Edits to a nanobody against a DUF600 domain-containing protein

The nanobody covers a surface of its target, a DUF600 domain-containing protein, that is built mostly from β-strands. Isoleucine, valine and leucine side chains lie there among acidic residues, a lysine and a tryptophan. All structures and binding effects described here are predictions from computer-generated interfaces, and none is measured.

Target sequence: MTYEDLYRRIAQIVFSCGPKGARELIVKAELFADDEGGEYQFDYLDENGEPDWFEPDAQAIGDLTEALKDFQQYFVDNEMTEGKPVWNKCIVVINVPEESISIDVQYE

Starting nanobody: QLQLVESGGGLVQAGGSLRLSCTASGSTFLAGWFRQGPGKEREFVAYILWFRGRTYYADSVKGRFTISRDNAKNTLYLQMNSLKSEDTAVYYCAARPNGRRPATVWGKGTRVTVSS

Computed backbone of the complex, before any changes:
């Protein structure tokens, strides 16, 4: 699975569960070890730029967790951790009109 | 409870500059500025993500306004340059605290008047 395939997979999951009319979808994720899942904050900006929260259903959260853990593993498998433990926190931002995604991983 | 206090508003001539400040009483995830002009709906101005300082701007202010943050002081800034009469508004600081399903917190606003 390529880096681009992982980005596309994450984008599809988040985009599919975003509120109607959202201009930006914003996900803060902290992944826990192995089978413990993760902790999430889901925010969006509406068509007027006003912020609010949203909550995906359990299947979408499960799918997102799997996709993000596969993304974590990609960093490990491709030696992209620069000698540090792999990241467990990231921020995903989708610009809905432009159909673009960014994922900013956080090392600490 | 997260609290936001704006300052820096005032009267300025067109073409001038002002810097708005917003001090937060605690940590935030997203923070930004909105404004409401006379007889108009509140509109988005700029946002910043605390994590990497990623910024977003309304088209009407791009190139003229700069949002920034001082993490040590829990303070958000809006540098407003090349001000126009259309920028006259009450400017509100808004923040999304860290946490699940947070309510957006709004400041009370600071008035900016741009005279010709």
């Amino acid at each position: 699975m390529t880096y681009e395939d992982l980005y596309r997979r994450i984008a599809q999951i988040v985009f599919s569960c975003g509120p109607k009319g959202a201009r930006e979808l914003i996900v803060k994720a902290e992944l826990f070890a192995d089978d413990e899942g993760g902790e999430y904050q889901f925010d969006y900006l509406d068509e007027n730029g006003e912020p609010d929260w949203f909550e995906p259903d359990a299947q979408a959260i499960g799918d997102l967790t799997e996709a993000l853990k596969d993304f974590q593993q990609y960093f490990v498998d491709n030696e992209m951790t620069e000698g540090k433990p792999v990241w467990n926190k990231c921020i995903v931002v989708i610009n809905v009109p432009e159909e673009s995604i960014s994922i900013d991983v956080q090392y600490e | 409870q997260l609290q936001l206090v704006e300052s820096g508003g005032g009267l300025v001539q067109a073409g001038g500059s002002l810097r708005l400040s917003c001090t937060a009483s605690g940590s935030t995830f997203l923070a930004g500025w909105f404004r409401q002009g006379p007889g108009k709906e509140r509109e988005f101005v700029a946002y910043i993500l605390w994590f990497r300082g990623r910024t977003y701007y309304a088209d009407s202010v791009k190139g003229r306004f700069t949002i920034s943050r001082d993490n040590a002081k829990n303070t958000l800034y809006l540098q407003m340059n090349s001000l126009k009469s259309e920028d006259t508004a009450v400017y509100y600081c808004a923040a999304r605290p860290n946490g699940r399903r947070p309510a957006t917190v709004w400041g009370k606003g600071t008035r900016v008047t741009v005279s010709s």

Each mutant is made from, and compared with, the template, meaning the best design so far.

1. N98D replaces a binder asparagine that hydrogen bonds to target K28. In silico, the mutant's affinity is on par with the template's, and N98 stays. D98 forms a salt bridge with the same lysine. The added attraction may be offset by the cost of drawing two charged groups out of water.

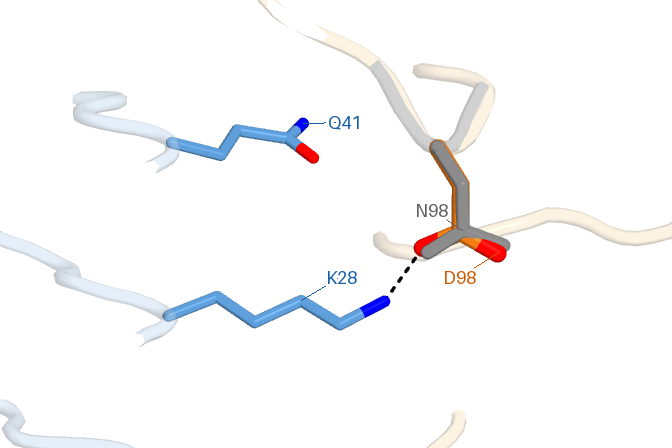
N98D beside target K28 and Q41, with the old side chain gray, the new one orange and target residues blue. These views use one predicted model apiece and draw its polar contacts as dashes; the text goes by what most predictions agree on, which may be fewer bonds.

2. In F29L+R96L, binder F29 starts out against target I26, K28, Q41 and I91. Binder R96 pairs with target D43, rests on P51 and D52, and hydrogen bonds to the D52 backbone. Modeling suggests that the binder loses affinity, and both edits are dropped. The mutant cannot be placed reliably on the target. Leucine lacks both the broad ring and the positive charge, so either edit could be responsible.

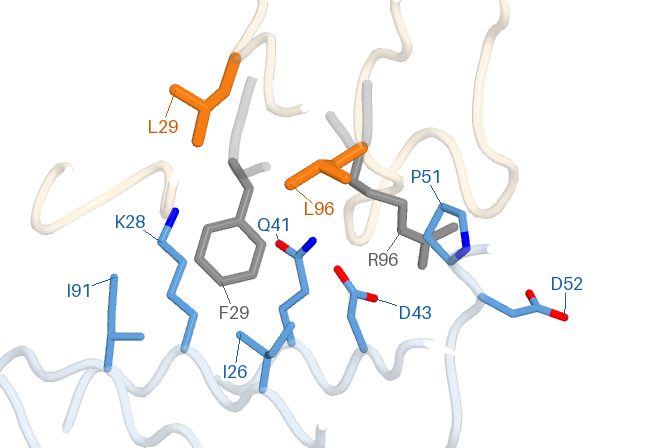
F29L+R96L overlaid on the template's pose, with target I26, K28, Q41, D43, P51, D52 and I91.

3. W50Y+R101K alters binder W50, which has no lasting target contact, and R101, which lies on target W53 and forms a salt bridge with E55. Here the pair lowers predicted binding and is not kept. No dependable pose emerges, so contacts cannot explain why these conservative edits fare worse.

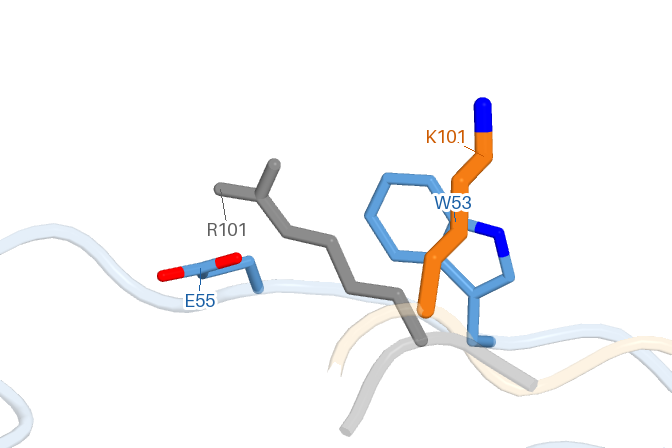
R101K overlaid on the template's pose, with target W53 and E55.

4. R54N+G99S changes binder R54, which touches target V93 and hydrogen bonds to target S102, and binder G99, whose backbone hydrogen bonds to target Q41. Adding these edits is expected to weaken binding, so the template stands. The mutant's placement is uncertain. Asparagine may be too short to reach, or serine may disturb the loop, but the pair does not separate these possibilities.

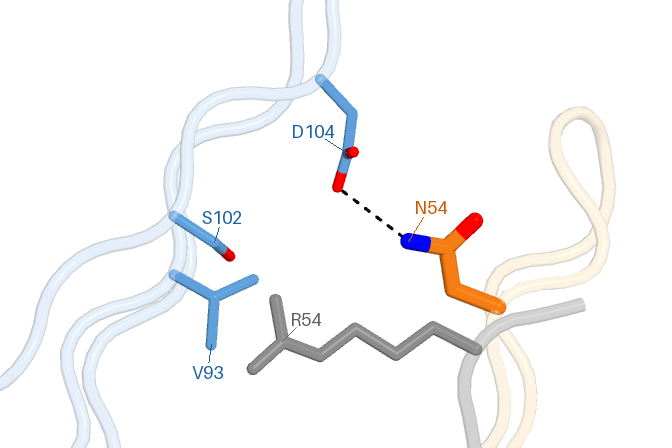
R54N with target V93, S102 and D104.

5. F51N+R96L replaces the binder ring that lies against target I91 and Q106, along with the arginine that engages target D43, P51 and D52. The prediction flags a possible affinity loss, and neither edit is retained. The new contacts are unresolved. R96L is shared with mutant 2, which makes it a suspect, although neither mutant isolates it.

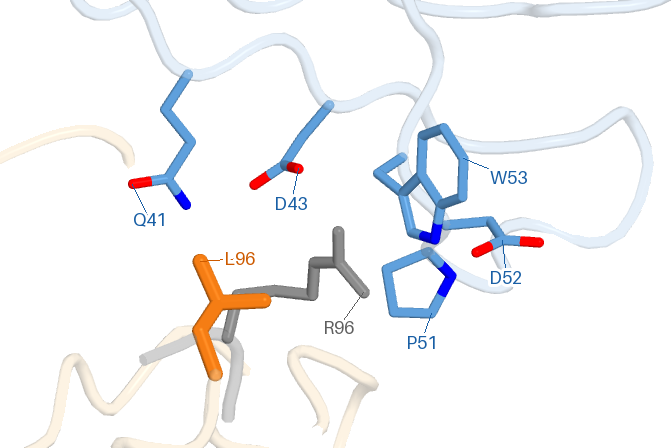
R96L overlaid on the template's pose, with target Q41, D43, P51, D52 and W53.

6. L49I+F51E edits binder L49, which only grazes target I26, I91 and V93, and binder F51, which sits on target I91 and Q106. Swapped into the template, the pair boosts modeled binding and is carried forward. I49 now packs against target I91, while E51 makes only marginal contact with target K28 and Q106. Binder F29 trades target I91 for D43, and binder R52 reaches target Q106. The β-branched isoleucine may fit the hydrophobic strand surface better, but the gain belongs to the two edits together.

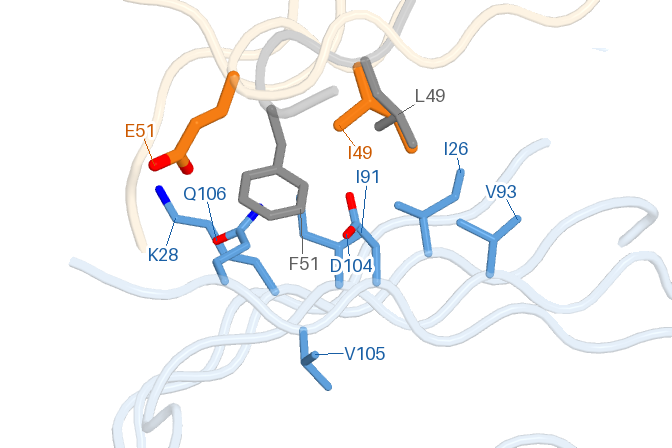
L49I+F51E with target I26, K28, I91, V93, D104, V105 and Q106.

7. F29A removes the binder ring that now spans target I26, K28, Q41 and D43. Computed affinity declines relative to the template, and F29 stays. The mutant has no well-defined pose. A methyl group probably cannot cover the surface that phenylalanine buries across these strands.

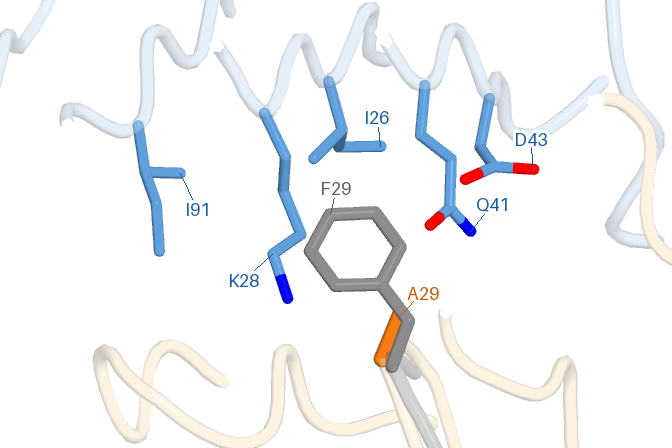
F29A with target I26, K28, Q41, D43 and I91.

8. G99S, now alone, adds a side chain where the binder backbone hydrogen bonds to target Q41. Modeling suggests that the binder loses affinity, so glycine is kept. No reliable contacts can be assigned to serine. The loop may need glycine's small size or backbone freedom, and this edit could be enough to account for mutant 4.

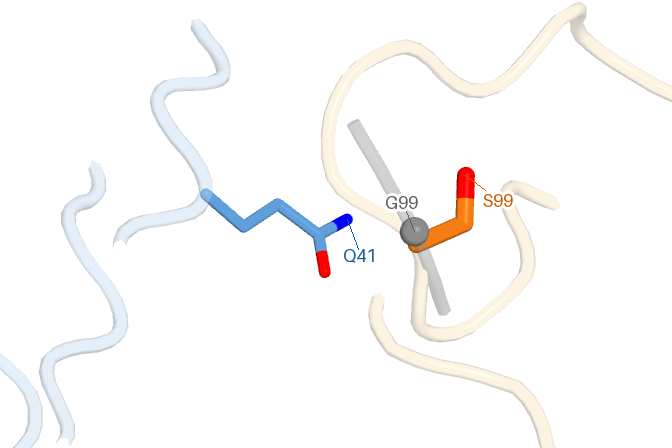
G99S with target Q41.

9. R96I+R101G replaces two binder arginines. R96 contacts target D43, P51, D52 and W53, and R101 contacts target W53 and E55, with salt bridges to D43 and E55 respectively. Here the edits sharply lower predicted binding and are discarded. Although the resulting pose is unclear, a plausible cause is lost charge pairing and packing around the target tryptophan, with each edit's share unknown.

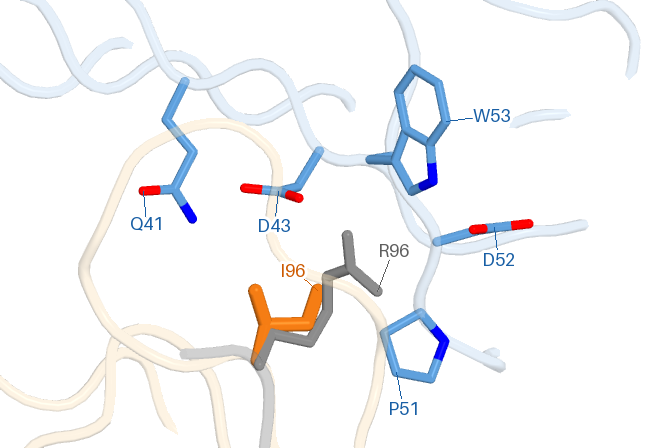
R96I with target Q41, D43, P51, D52 and W53.

10. R54Y replaces a binder arginine that, in this template, hydrogen bonds to target S102. Adding it is expected to make binding tighter, and the mutant becomes the template. Y54 rests against target V93, and binder F44 gains contact with target L45. An aromatic ring on valine likely offers more than a hydrogen bond from a long, flexible side chain.

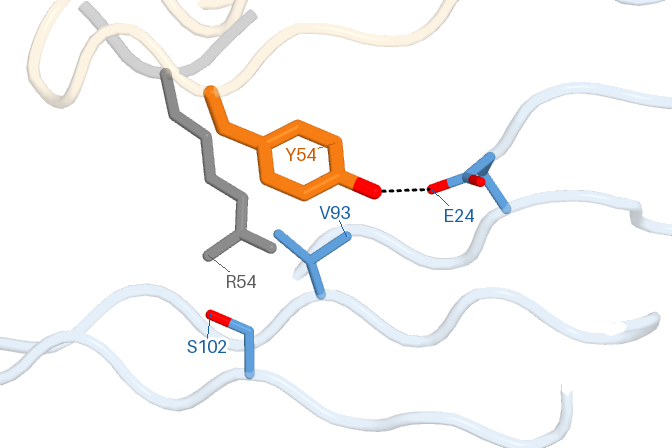
R54Y with target E24, V93 and S102.

11. L30G+R101W changes binder L30, which leans on target I26, and binder R101, the partner of target W53 and E55. The prediction flags a possible large loss of affinity, and the template is unchanged. The mutant finds no trustworthy placement. Glycine removes hydrophobic packing and may loosen its loop, while the new tryptophan may crowd its neighbors, so either could contribute.

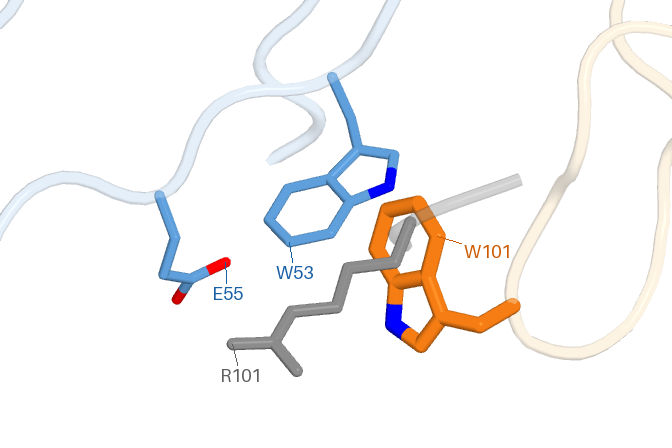
R101W overlaid on the template's pose, with target W53 and E55.

12. N98D is tried on the current template, where binder N98 still hydrogen bonds to target K28. Swapped in, it impairs modeled binding and is set aside. The salt bridge to K28 forms again, but binder F44 loses target L45. Together with mutant 1, this suggests that the charge pair brings no net benefit and that its cost depends on the surrounding design.

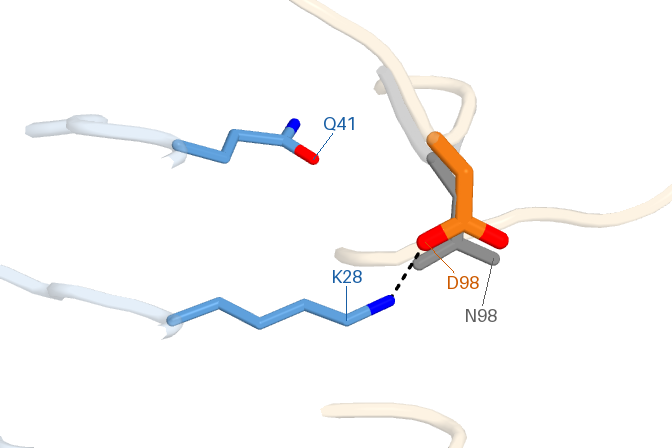
N98D with target K28 and Q41.

13. P102S replaces a binder proline in glancing contact with target Q41, D43 and W53. In silico, affinity improves over the template, and the edit is adopted. The serine only brushes target Q41 and W53. Binder L30 gains target D43, while binder F44 and Y56 lose target L45 and E24 respectively. These contacts do not clearly explain the gain, though releasing proline's backbone constraint may let the loop settle.

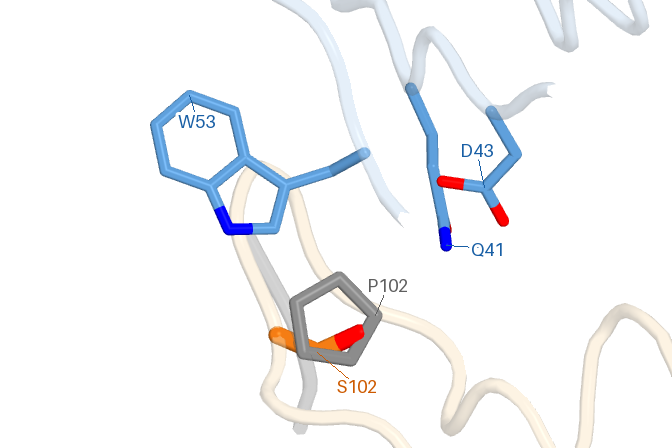
Binder P102S with target Q41, D43 and W53.

14. R96K exchanges one basic residue for another where the binder lies against target D43, P51, D52 and W53 and forms a salt bridge with D43. Modeling suggests a large loss of affinity, so R96 remains. Lysine keeps the salt bridge and the other contacts except W53. Binder F29 loses target D43, while binder Y47 and T104 gain target I26 and P51 respectively. Charge alone seems insufficient, and arginine's flat guanidinium group probably fits beside the tryptophan in a way lysine cannot.

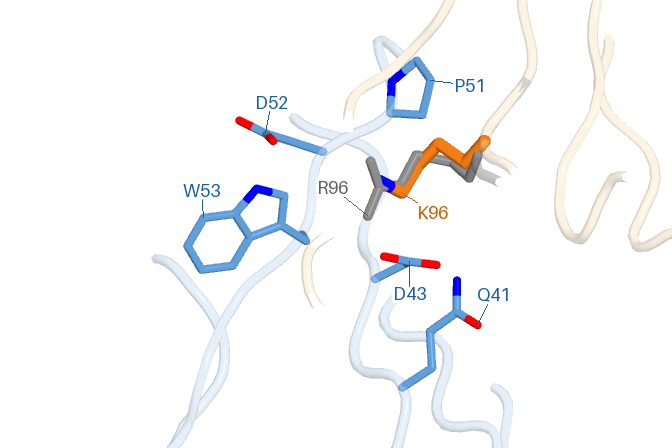
R96K with target Q41, D43, P51, D52 and W53.

15. R101G removes the binder side chain that lies along target W53 and E55 and pairs with the latter's charge. Here predicted binding holds steady, and the template keeps R101. Glycine loses the salt bridge and scarcely reaches W53. These contacts therefore appear dispensable, which points to R96I as the main cause in mutant 9, albeit on an earlier template.

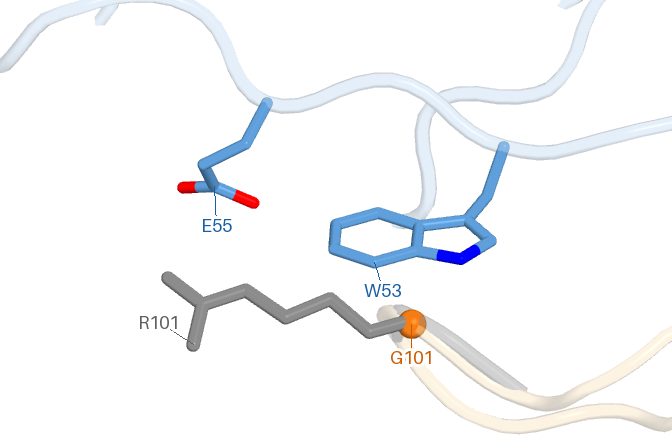
R101G with target W53 and E55.

16. R52I replaces a binder arginine that touches target D104 and Q106 and forms a salt bridge with D104. Adding it is expected to tighten binding, and it enters the template. I52 packs against target I91 and D104. Binder Y54 gains a hydrogen bond to target E24, and binder F44 and Y56 recover target L45 and E24. Fuller coverage of the hydrophobic patch, with these accompanying contacts, seems to outweigh the lost salt bridge.

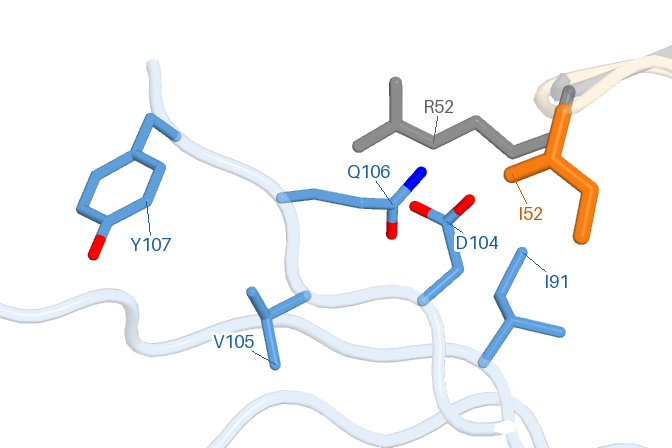
R52I with target I91, D104, V105, Q106 and Y107.

17. N98E puts a longer, acidic side chain where binder N98 hydrogen bonds to target K28. The prediction flags it as possibly neutral for affinity, and it is not adopted. Binder E98 and E51 both form salt bridges with K28. As with aspartate, the cost of shedding water may cancel the attraction.

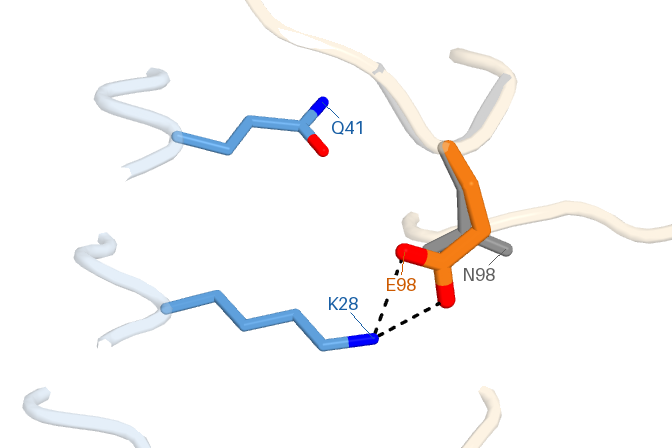
N98E with target K28 and Q41.

The best design overall is mutant 16, which carries L49I+F51E+R52I+R54Y+P102S. It is predicted to bind far better than the starting nanobody, and its interface is modeled with confidence.

Final sequence: QLQLVESGGGLVQAGGSLRLSCTASGSTFLAGWFRQGPGKEREFVAYIIWEIGYTYYADSVKGRFTISRDNAKNTLYLQMNSLKSEDTAVYYCAARPNGRRSATVWGKGTRVTVSS

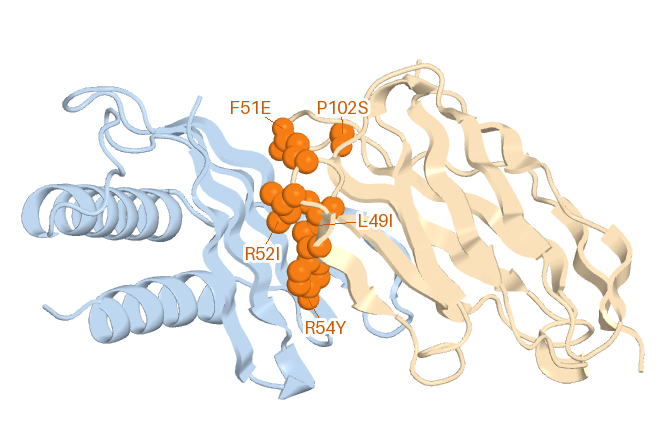
The final complex, with the target pale blue, the binder pale orange and side chains that differ from the start as orange spheres.

The predictions favor a binder that covers the target's hydrophobic strand residues I26, I91 and V93 with branched or aromatic side chains. Binder F29, I52 and Y54 each have support from a single edit, and Y54 also offers a hydrogen bond to target E24. Binder L30 and I49 share this surface, but like E51 they are tested only in pairs. Binder F34, R42, F44 and Y47 extend the interface over target L45 and G49 to P51, and remain untested.

Near target Q41, D43 and W53, the predictions favor arginine at binder position 96, glycine at 99 and serine over proline at 102. Neutral asparagine suffices at 98, and the arginine at 101 appears optional. They argue against shrinking F29, adding a side chain at 99, or replacing R96 even with lysine, and they give no reward for an acid at 98 that pairs with target K28. On this surface, modeled binding follows close packing more consistently than it follows salt bridges.